Reading a minibinder's interface with an Aspergillus dehydrogenase

The target is a short-chain dehydrogenase/reductase (SDR) from Aspergillus subgenus Circumdati, possibly a single domain of it. Its site is an exposed strand flanked by helices, which a 90-residue minibinder meets with its own sheet and second helix. All structures and effects on binding described here are computed, not measured.

Target: MSFPYKHFLLIGATSGIGKAMADRLIESGAKVTAVGRRQDRLDEFVRQHGEDKASAMNFDISKTEQAPQFARDVFAKYPDIDCVQRQHNLTSQETFKLDEFLNEVHVDFTSLVALAHAFLPYLKAKTEPVGFIL

Starting binder: MRFRIYPNERIKRRLRRRFGEENILAVVSVRDEEGEPAATILLYRDPEGTPFFILMREPPGKSNEEVARDLEEMLDLQDEVVEEVREARR

Structure prediction before any mutation:
Amino acid sequence: MSFPYKHFLLIGATSGIGKAMADRLIESGAKVTAVGRRQDRLDEFVRQHGEDKASAMNFDISKTEQAPQFARDVFAKYPDIDCVQRQHNLTSQETFKLDEFLNEVHVDFTSLVALAHAFLPYLKAKTEPVGFIL
Amino acid sequence: MRFRIYPNERIKRRLRRRFGEENILAVVSVRDEEGEPAATILLYRDPEGTPFFILMREPPGKSNEEVARDLEEMLDLQDEVVEEVREARR
């Protein structure tokens, strides 16, 4: 694996496919900061991989009004994060077409945009503040 | 800072040819107020049908070809991880 990202922020990475992805990224030489609500799972993840490869931050992603402050805290602590990944938990019954996704995500689109606005300034070379308008 | 969001149909078609039309839902380029590249967002389904998004930082000067290669490598890794998890559950 040779893609250029060296430090991943993985939201929802404490179980299932997200956990397995985090483990594989570390095995491939990347650093991973895992984000979730379960402190016990976060502590286990860091213990499993060691502090030089793994770190964790406790955050409830449903609290969208807190996302800008969370992004500041994350990047103040881990300024070298260059990739953010989130597992999107749609039900297994849903067909995933763009127009149907946008209709269903219309309520959740604000959360995706808020997260993007919170993280994008820190992921660019420029560090200017972000105004958020939907 | 405000961002503008544009569909990237060239990358989307490339990924669909490799990973299946039904599995690549959207590829979106994000630009800052000055028109400079900022990020790429990919919405996709893994082999189990689970939807994900990836937001990747795009440094200045990175080409569509480079973005597509990075996305292909990430999707290849995701497919491997999903298969490993499925095999372990059997």

The starting binder's fourth strand pairs with the target's strand around Val84 to His88. Every substitution is in the binder, and each mutant is compared with the current lead, initially this starting design.

How does A38V affect binding? Favourably: predicted binding improves greatly, and the mutant becomes the lead. In the binder's third strand, valine lies against target Lys124, as alanine did. Its extra carbons may fit the lysine's aliphatic stem better, but the binder also repositions, bringing its Gln78 to target Met21 and Gln87, so the benefit may be indirect.

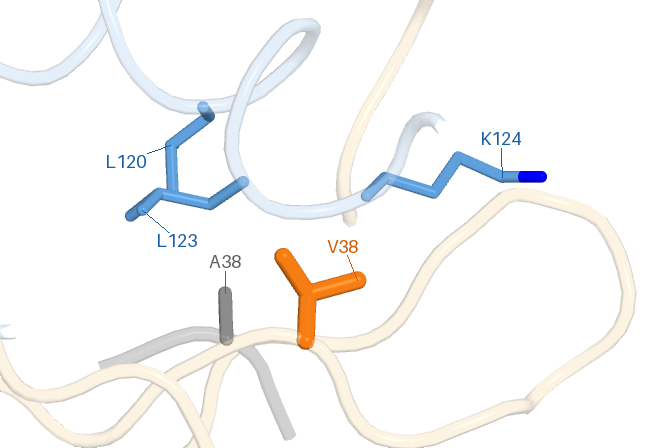
A38V near target Leu120, Leu123 and Lys124, with the old side chain gray, the new one orange and the target's residues blue. These views use one predicted model apiece and draw its polar contacts as dashes; some don't hold up in repeat predictions, and the text doesn't count them.

Is binding gained or reduced with L55A+R57E+V85I? Reduced, severely, in the prediction, and no reliable complex emerges. In the lead, binder Leu55 nestles among target Val84, Ala116 and Leu123, Arg57 pairs its backbone with target Asp82, and Val85 touches target Ile17. Removing hydrophobic bulk and putting an acid beside Asp82 could both hurt, but the substitutions cannot be separated.

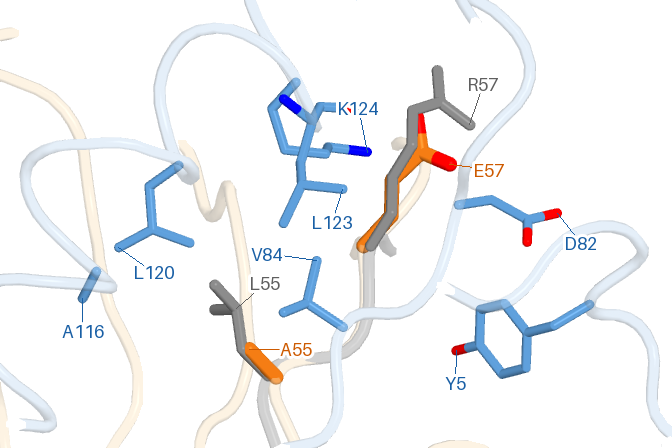
R57E and L55A with target Asp82, Val84, Ala116 and Leu123.

Is M1S+D70Y beneficial, detrimental or neutral? Beneficial by prediction, and both substitutions are carried forward. At the binder's N-terminus, serine gives up methionine's contacts with target Pro121 and Lys124. In the second helix, Tyr70 covers target Ser2, Phe3 and Pro4, where aspartate met Phe3, Pro4 and Tyr5. A ring plausibly suits this largely nonpolar patch, though either change could be responsible.

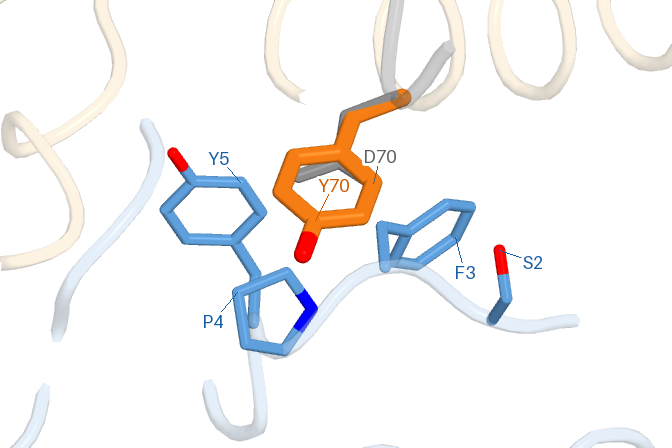
D70Y beside target Ser2, Phe3, Pro4 and Tyr5.

Should F53M be considered a downgrade from the current lead? Yes, a large predicted downgrade. In the pairing strand, binder Phe53 rests on target Arg86 and Leu112 and makes a backbone hydrogen bond to Arg86. Methionine keeps Leu112 but reaches target Leu134 as the binder moves, and the backbone bonds to target Arg86 and Val84 vanish. The ring apparently steadies this strand alignment.

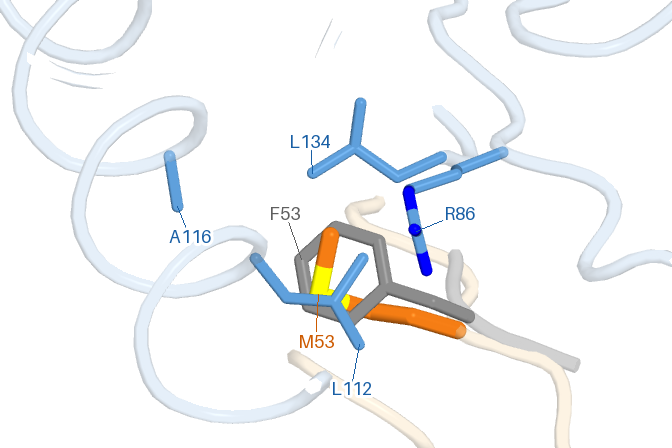
F53M with target Arg86, Leu112, Ala116 and Leu134.

Does D32Y damage the interface? Yes, binding is expected to suffer badly. Asp32, in the binder's second strand, forms a salt bridge with target Lys124, whereas tyrosine finds no stable partner. The binder shifts and its Glu34 loses Lys124 too, suggesting that charge pairing helps anchor this arrangement.

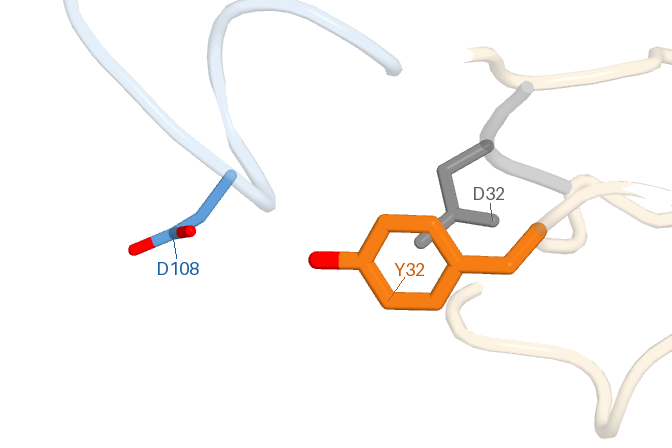
D32Y with target Asp108, the old binder overlaid on the new pose.

What is the effect of L55K? Very unfavourable: modelled binding suffers, and no convincing placement remains. Binder Leu55 fills a hollow lined by target Val84, Ala116, Phe119 and Leu123. Lysine would bury a charge there, probably at a steep cost in lost hydration.

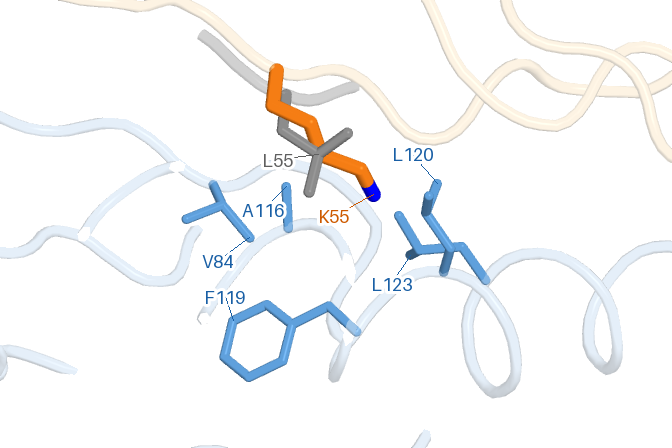
L55K overlaid on the earlier design's pose, among target Val84, Ala116, Phe119, Leu120 and Leu123.

Does I54H raise or lower binding? It sharply lowers predicted binding. Binder Ile54 only grazes target Cys83, Val84 and Gln85; histidine settles against Gln85, while the binder moves and its Leu55 leaves target Phe119. The contacts explain little, though a β-branched residue may support the pairing strand better.

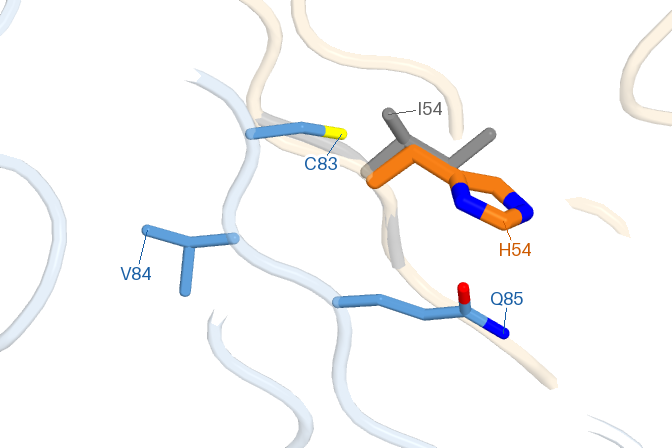
I54H beside target Cys83, Val84 and Gln85.

Which label fits R45L+F52Y: beneficial, detrimental or neutral? Detrimental, in the model. In the binder's third strand, Leu45 retains contact with target Phe101 but cannot make arginine's hydrogen bond to the backbone of target Phe96. Binder Tyr52 meets target Gln85 and Gln87 just as phenylalanine did. Either the missing bond or the added hydroxyl might account for the loss.

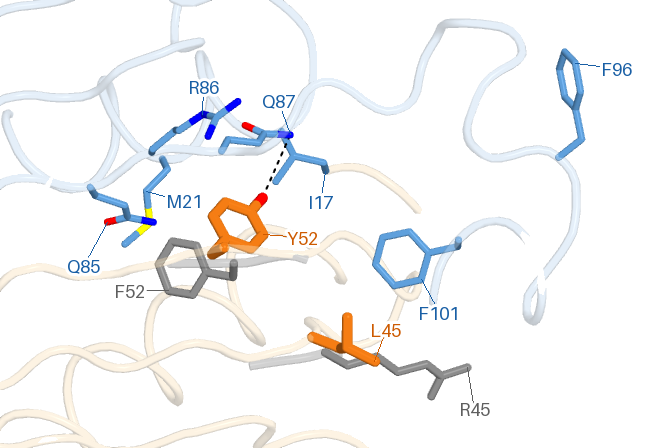
F52Y and R45L with target Gln85, Gln87, Phe96 and Phe101.

Is T50V+F52Q a step down from the current lead? Yes, a steep one by prediction. Early in the pairing strand, binder Val50 keeps threonine's contact with target His88 but loses Leu90. Binder Gln52 lies against target Arg86 and Gln87 rather than Gln85 and Gln87. Losing the broad aromatic face may matter, although neither substitution is tested alone.

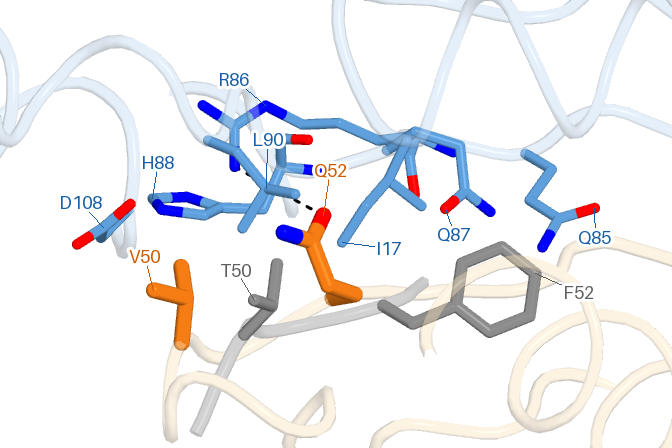
F52Q and T50V along target Gln85, Arg86, Gln87, His88 and Leu90.

Does A39F+Q78W harm the interface? Yes, predicted binding suffers heavily. In the third strand, binder Ala39 brushes target Leu120, while phenylalanine reaches Leu123. In the helix, binder Trp78 keeps target Met21, adds Ile17 and hydrogen-bonds to Gln85 instead of Gln87. The two large rings may pry the binder out of place, since it shifts and its Asp32 and Glu34 lose contacts with target Lys124.

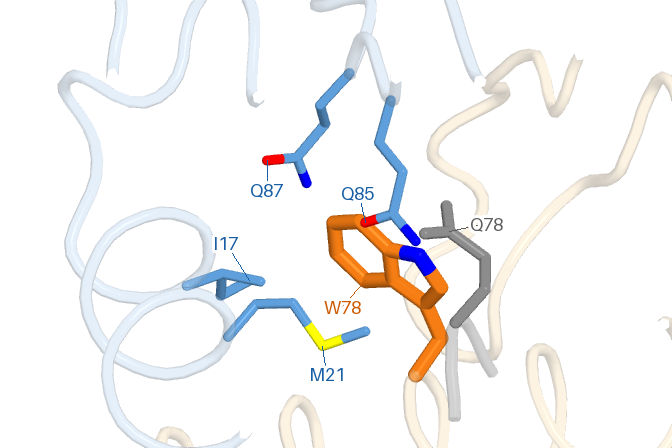
Q78W among target Ile17, Met21, Gln85 and Gln87.

How would you characterise V85L? As strongly unfavourable for predicted binding. Near the end of the binder's helix, valine touches target Ile17, and leucine adds Ala20. Yet the distant binder Leu55, Met56 and Arg57 lose contacts, so the longer side chain may act as a wedge.

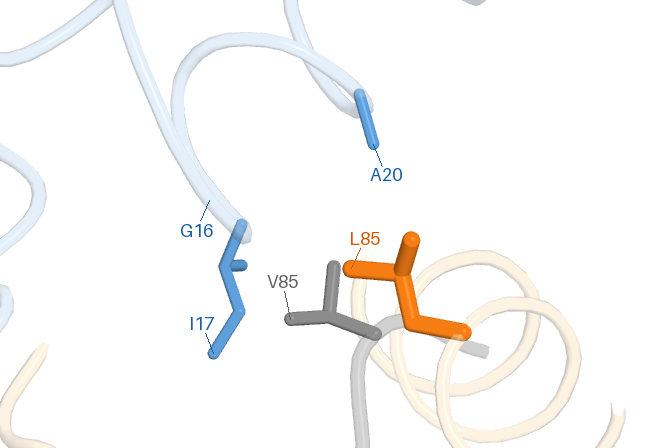
V85L against target Gly16, Ile17 and Ala20.

Is binding gained or reduced with V38P+E84K? Greatly reduced, by computation. Binder Pro38 loses valine's hold on target Lys124 and lacks the backbone NH that strands use for pairing. In the helix, binder Lys84 turns a salt bridge with target Arg24 into a meeting of like charges. The binder shifts, and both substitutions are plausible causes.

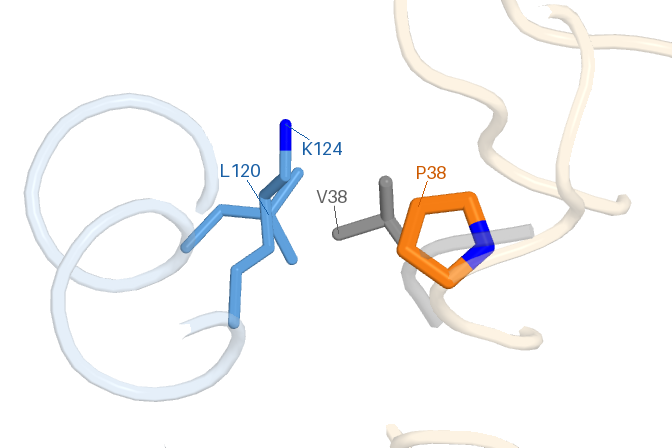
V38P near target Leu120 and Lys124, the old binder overlaid on the new pose.

Would you call P51L beneficial, detrimental or neutral? Beneficial in the prediction, making it the new lead. Binder Pro51 sits against target His88, Phe101 and Val105. Leucine instead touches target Leu90 and forms a backbone hydrogen bond with His88, while binder Thr50 bonds to target Asn89. Replacing proline probably lets the strands pair more regularly.

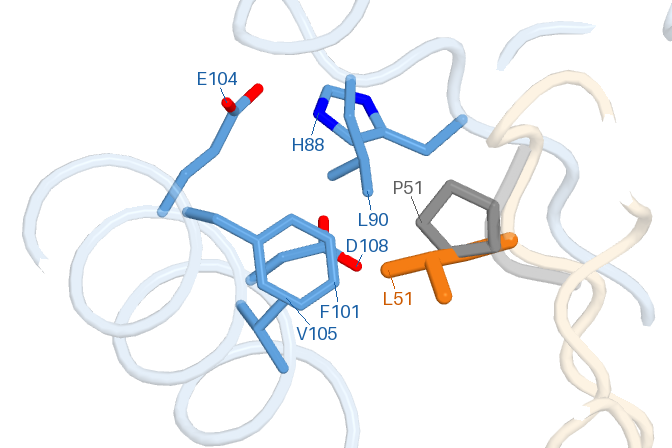
P51L with target His88, Leu90, Phe101 and Val105.

Is L55M a downgrade from the current lead? No, it is essentially a lateral move in predicted binding, and leucine stays. Methionine preserves the backbone bond to target Val84 and the contacts with Val84, Ala116, Phe119 and Leu123. Given the lysine result, this hollow seems to need nonpolar bulk more than one exact shape.

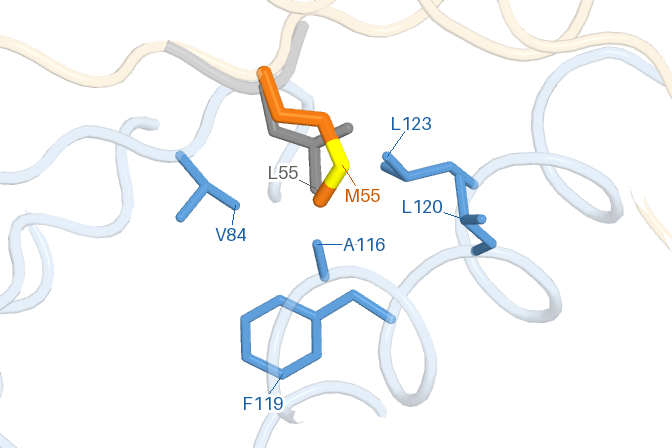
L55M among target Val84, Ala116, Phe119, Leu120 and Leu123.

Does D32Y+F53Q+R57M damage the interface? No, it is predicted to benefit binding, and all three substitutions enter the lead. The pairing strand slides by two residues. Binder Met57 pairs with target Val84, where arginine paired with Asp82, and takes over the hollow from Leu55, contacting target Leu115, Ala116, Phe119 and Leu120.

Binder Gln53 pairs with target His88 instead of Arg86, trades Leu112 for Leu90 and Phe109, and hydrogen-bonds to target Asp108 and the Val105 backbone. Binder Tyr32 rests on target Lys124 without the salt bridge. D32Y alone was costly and so was F53M, so the new alignment probably changes what these positions need. No single substitution can be credited.

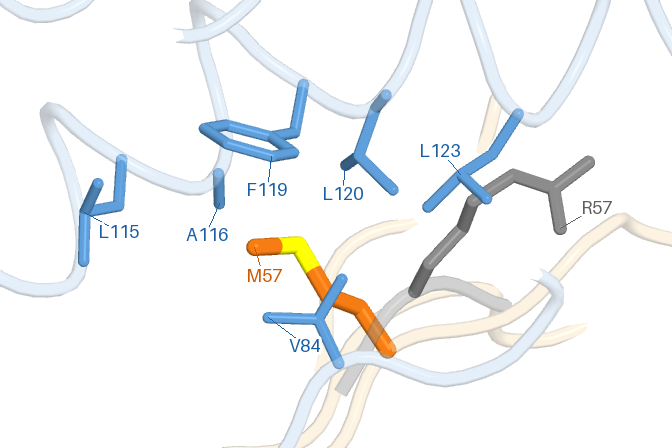
R57M among target Val84, Leu115, Ala116, Phe119 and Leu120, the old binder overlaid on the new pose.

What does Y70F+L77I+E80S do to binding? The predicted effect is very unfavourable. All three lie in the binder's second helix. Phe70 keeps tyrosine's contacts with target Phe3, Pro4 and Tyr5, and Ile77 trades target Met1 for Phe3 while retaining Met21 and Arg24. Ser80 reduces a salt bridge with target Arg24 to a hydrogen bond. That lost charge is one suspect, and isoleucine's poorer fit in helices is another.

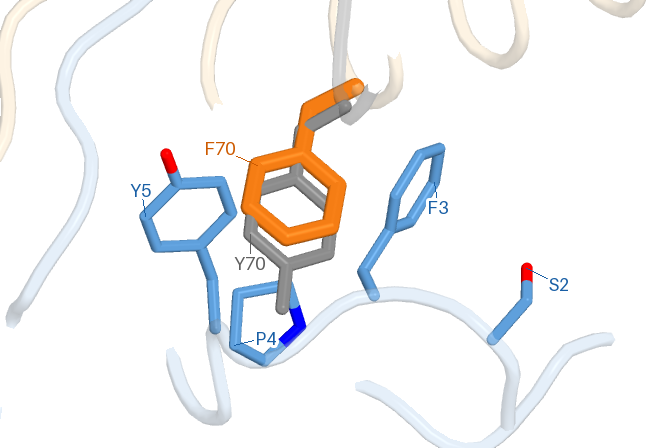
Y70F beside target Ser2, Phe3, Pro4 and Tyr5.

Is binding gained or reduced with L43V+L51M? Reduced, according to the model. In the third strand, binder Leu43 skims target Leu90, while valine makes no lasting contact. Binder Met51 retains target Leu90 and Phe101 but loses Gln93, and binder Gln53 loses target Asp108 and Phe109. Together, the substitutions seem to loosen this end of the sheet.

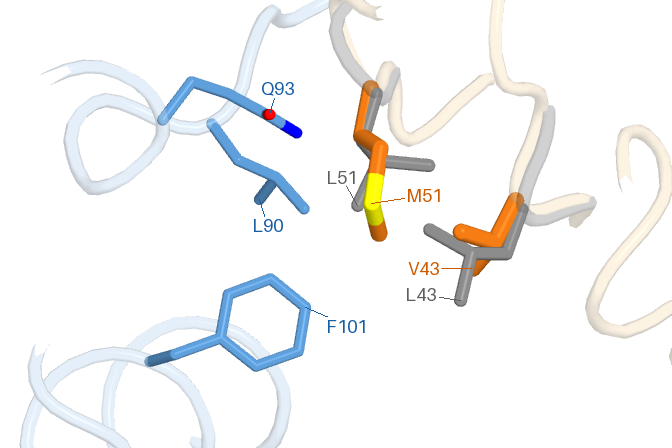
L51M and L43V with target Leu90, Gln93 and Phe101.

The best design overall carries M1S+D32Y+A38V+P51L+F53Q+R57M+D70Y. Its interface is confidently modelled, and its predicted binding is far better than the starting binder's.

Final binder: SRFRIYPNERIKRRLRRRFGEENILAVVSVRYEEGEPVATILLYRDPEGTLFQILMMEPPGKSNEEVARYLEEMLDLQDEVVEEVREARR

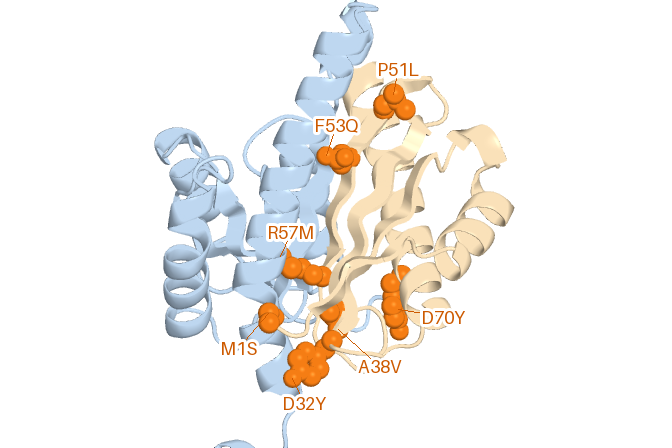
The whole final complex, target pale blue and binder pale orange, with side chains that differ from the start as orange spheres.

The predictions favor a binder strand that pairs along target Val84, Arg86, His88 and Leu90, here through binder positions 57, 55, 53 and 51. The hollow around target Val84, Ala116 and Phe119 wants leucine or methionine, supplied by position 55 or 57 depending on the alignment. In the final alignment, binder Gln53 offers a polar partner to target Asp108, Leu51 covers target Leu90 and Phe101, and compact Val38 and Ala39 meet target Leu120.

Along the binder's helix, the favored designs have an aromatic residue at 70 over target Phe3 and Pro4, acids at 80 and 84 facing target Arg24, and valine at 85 against target Ile17. The predictions argue against charge in the hollow, proline in the contacting strands, a positive residue beside Arg24 and extra bulk near Ile17. Preferences at binder positions 32 and 53 appear to depend on strand alignment, so they should be judged together with the substitutions that accompany them.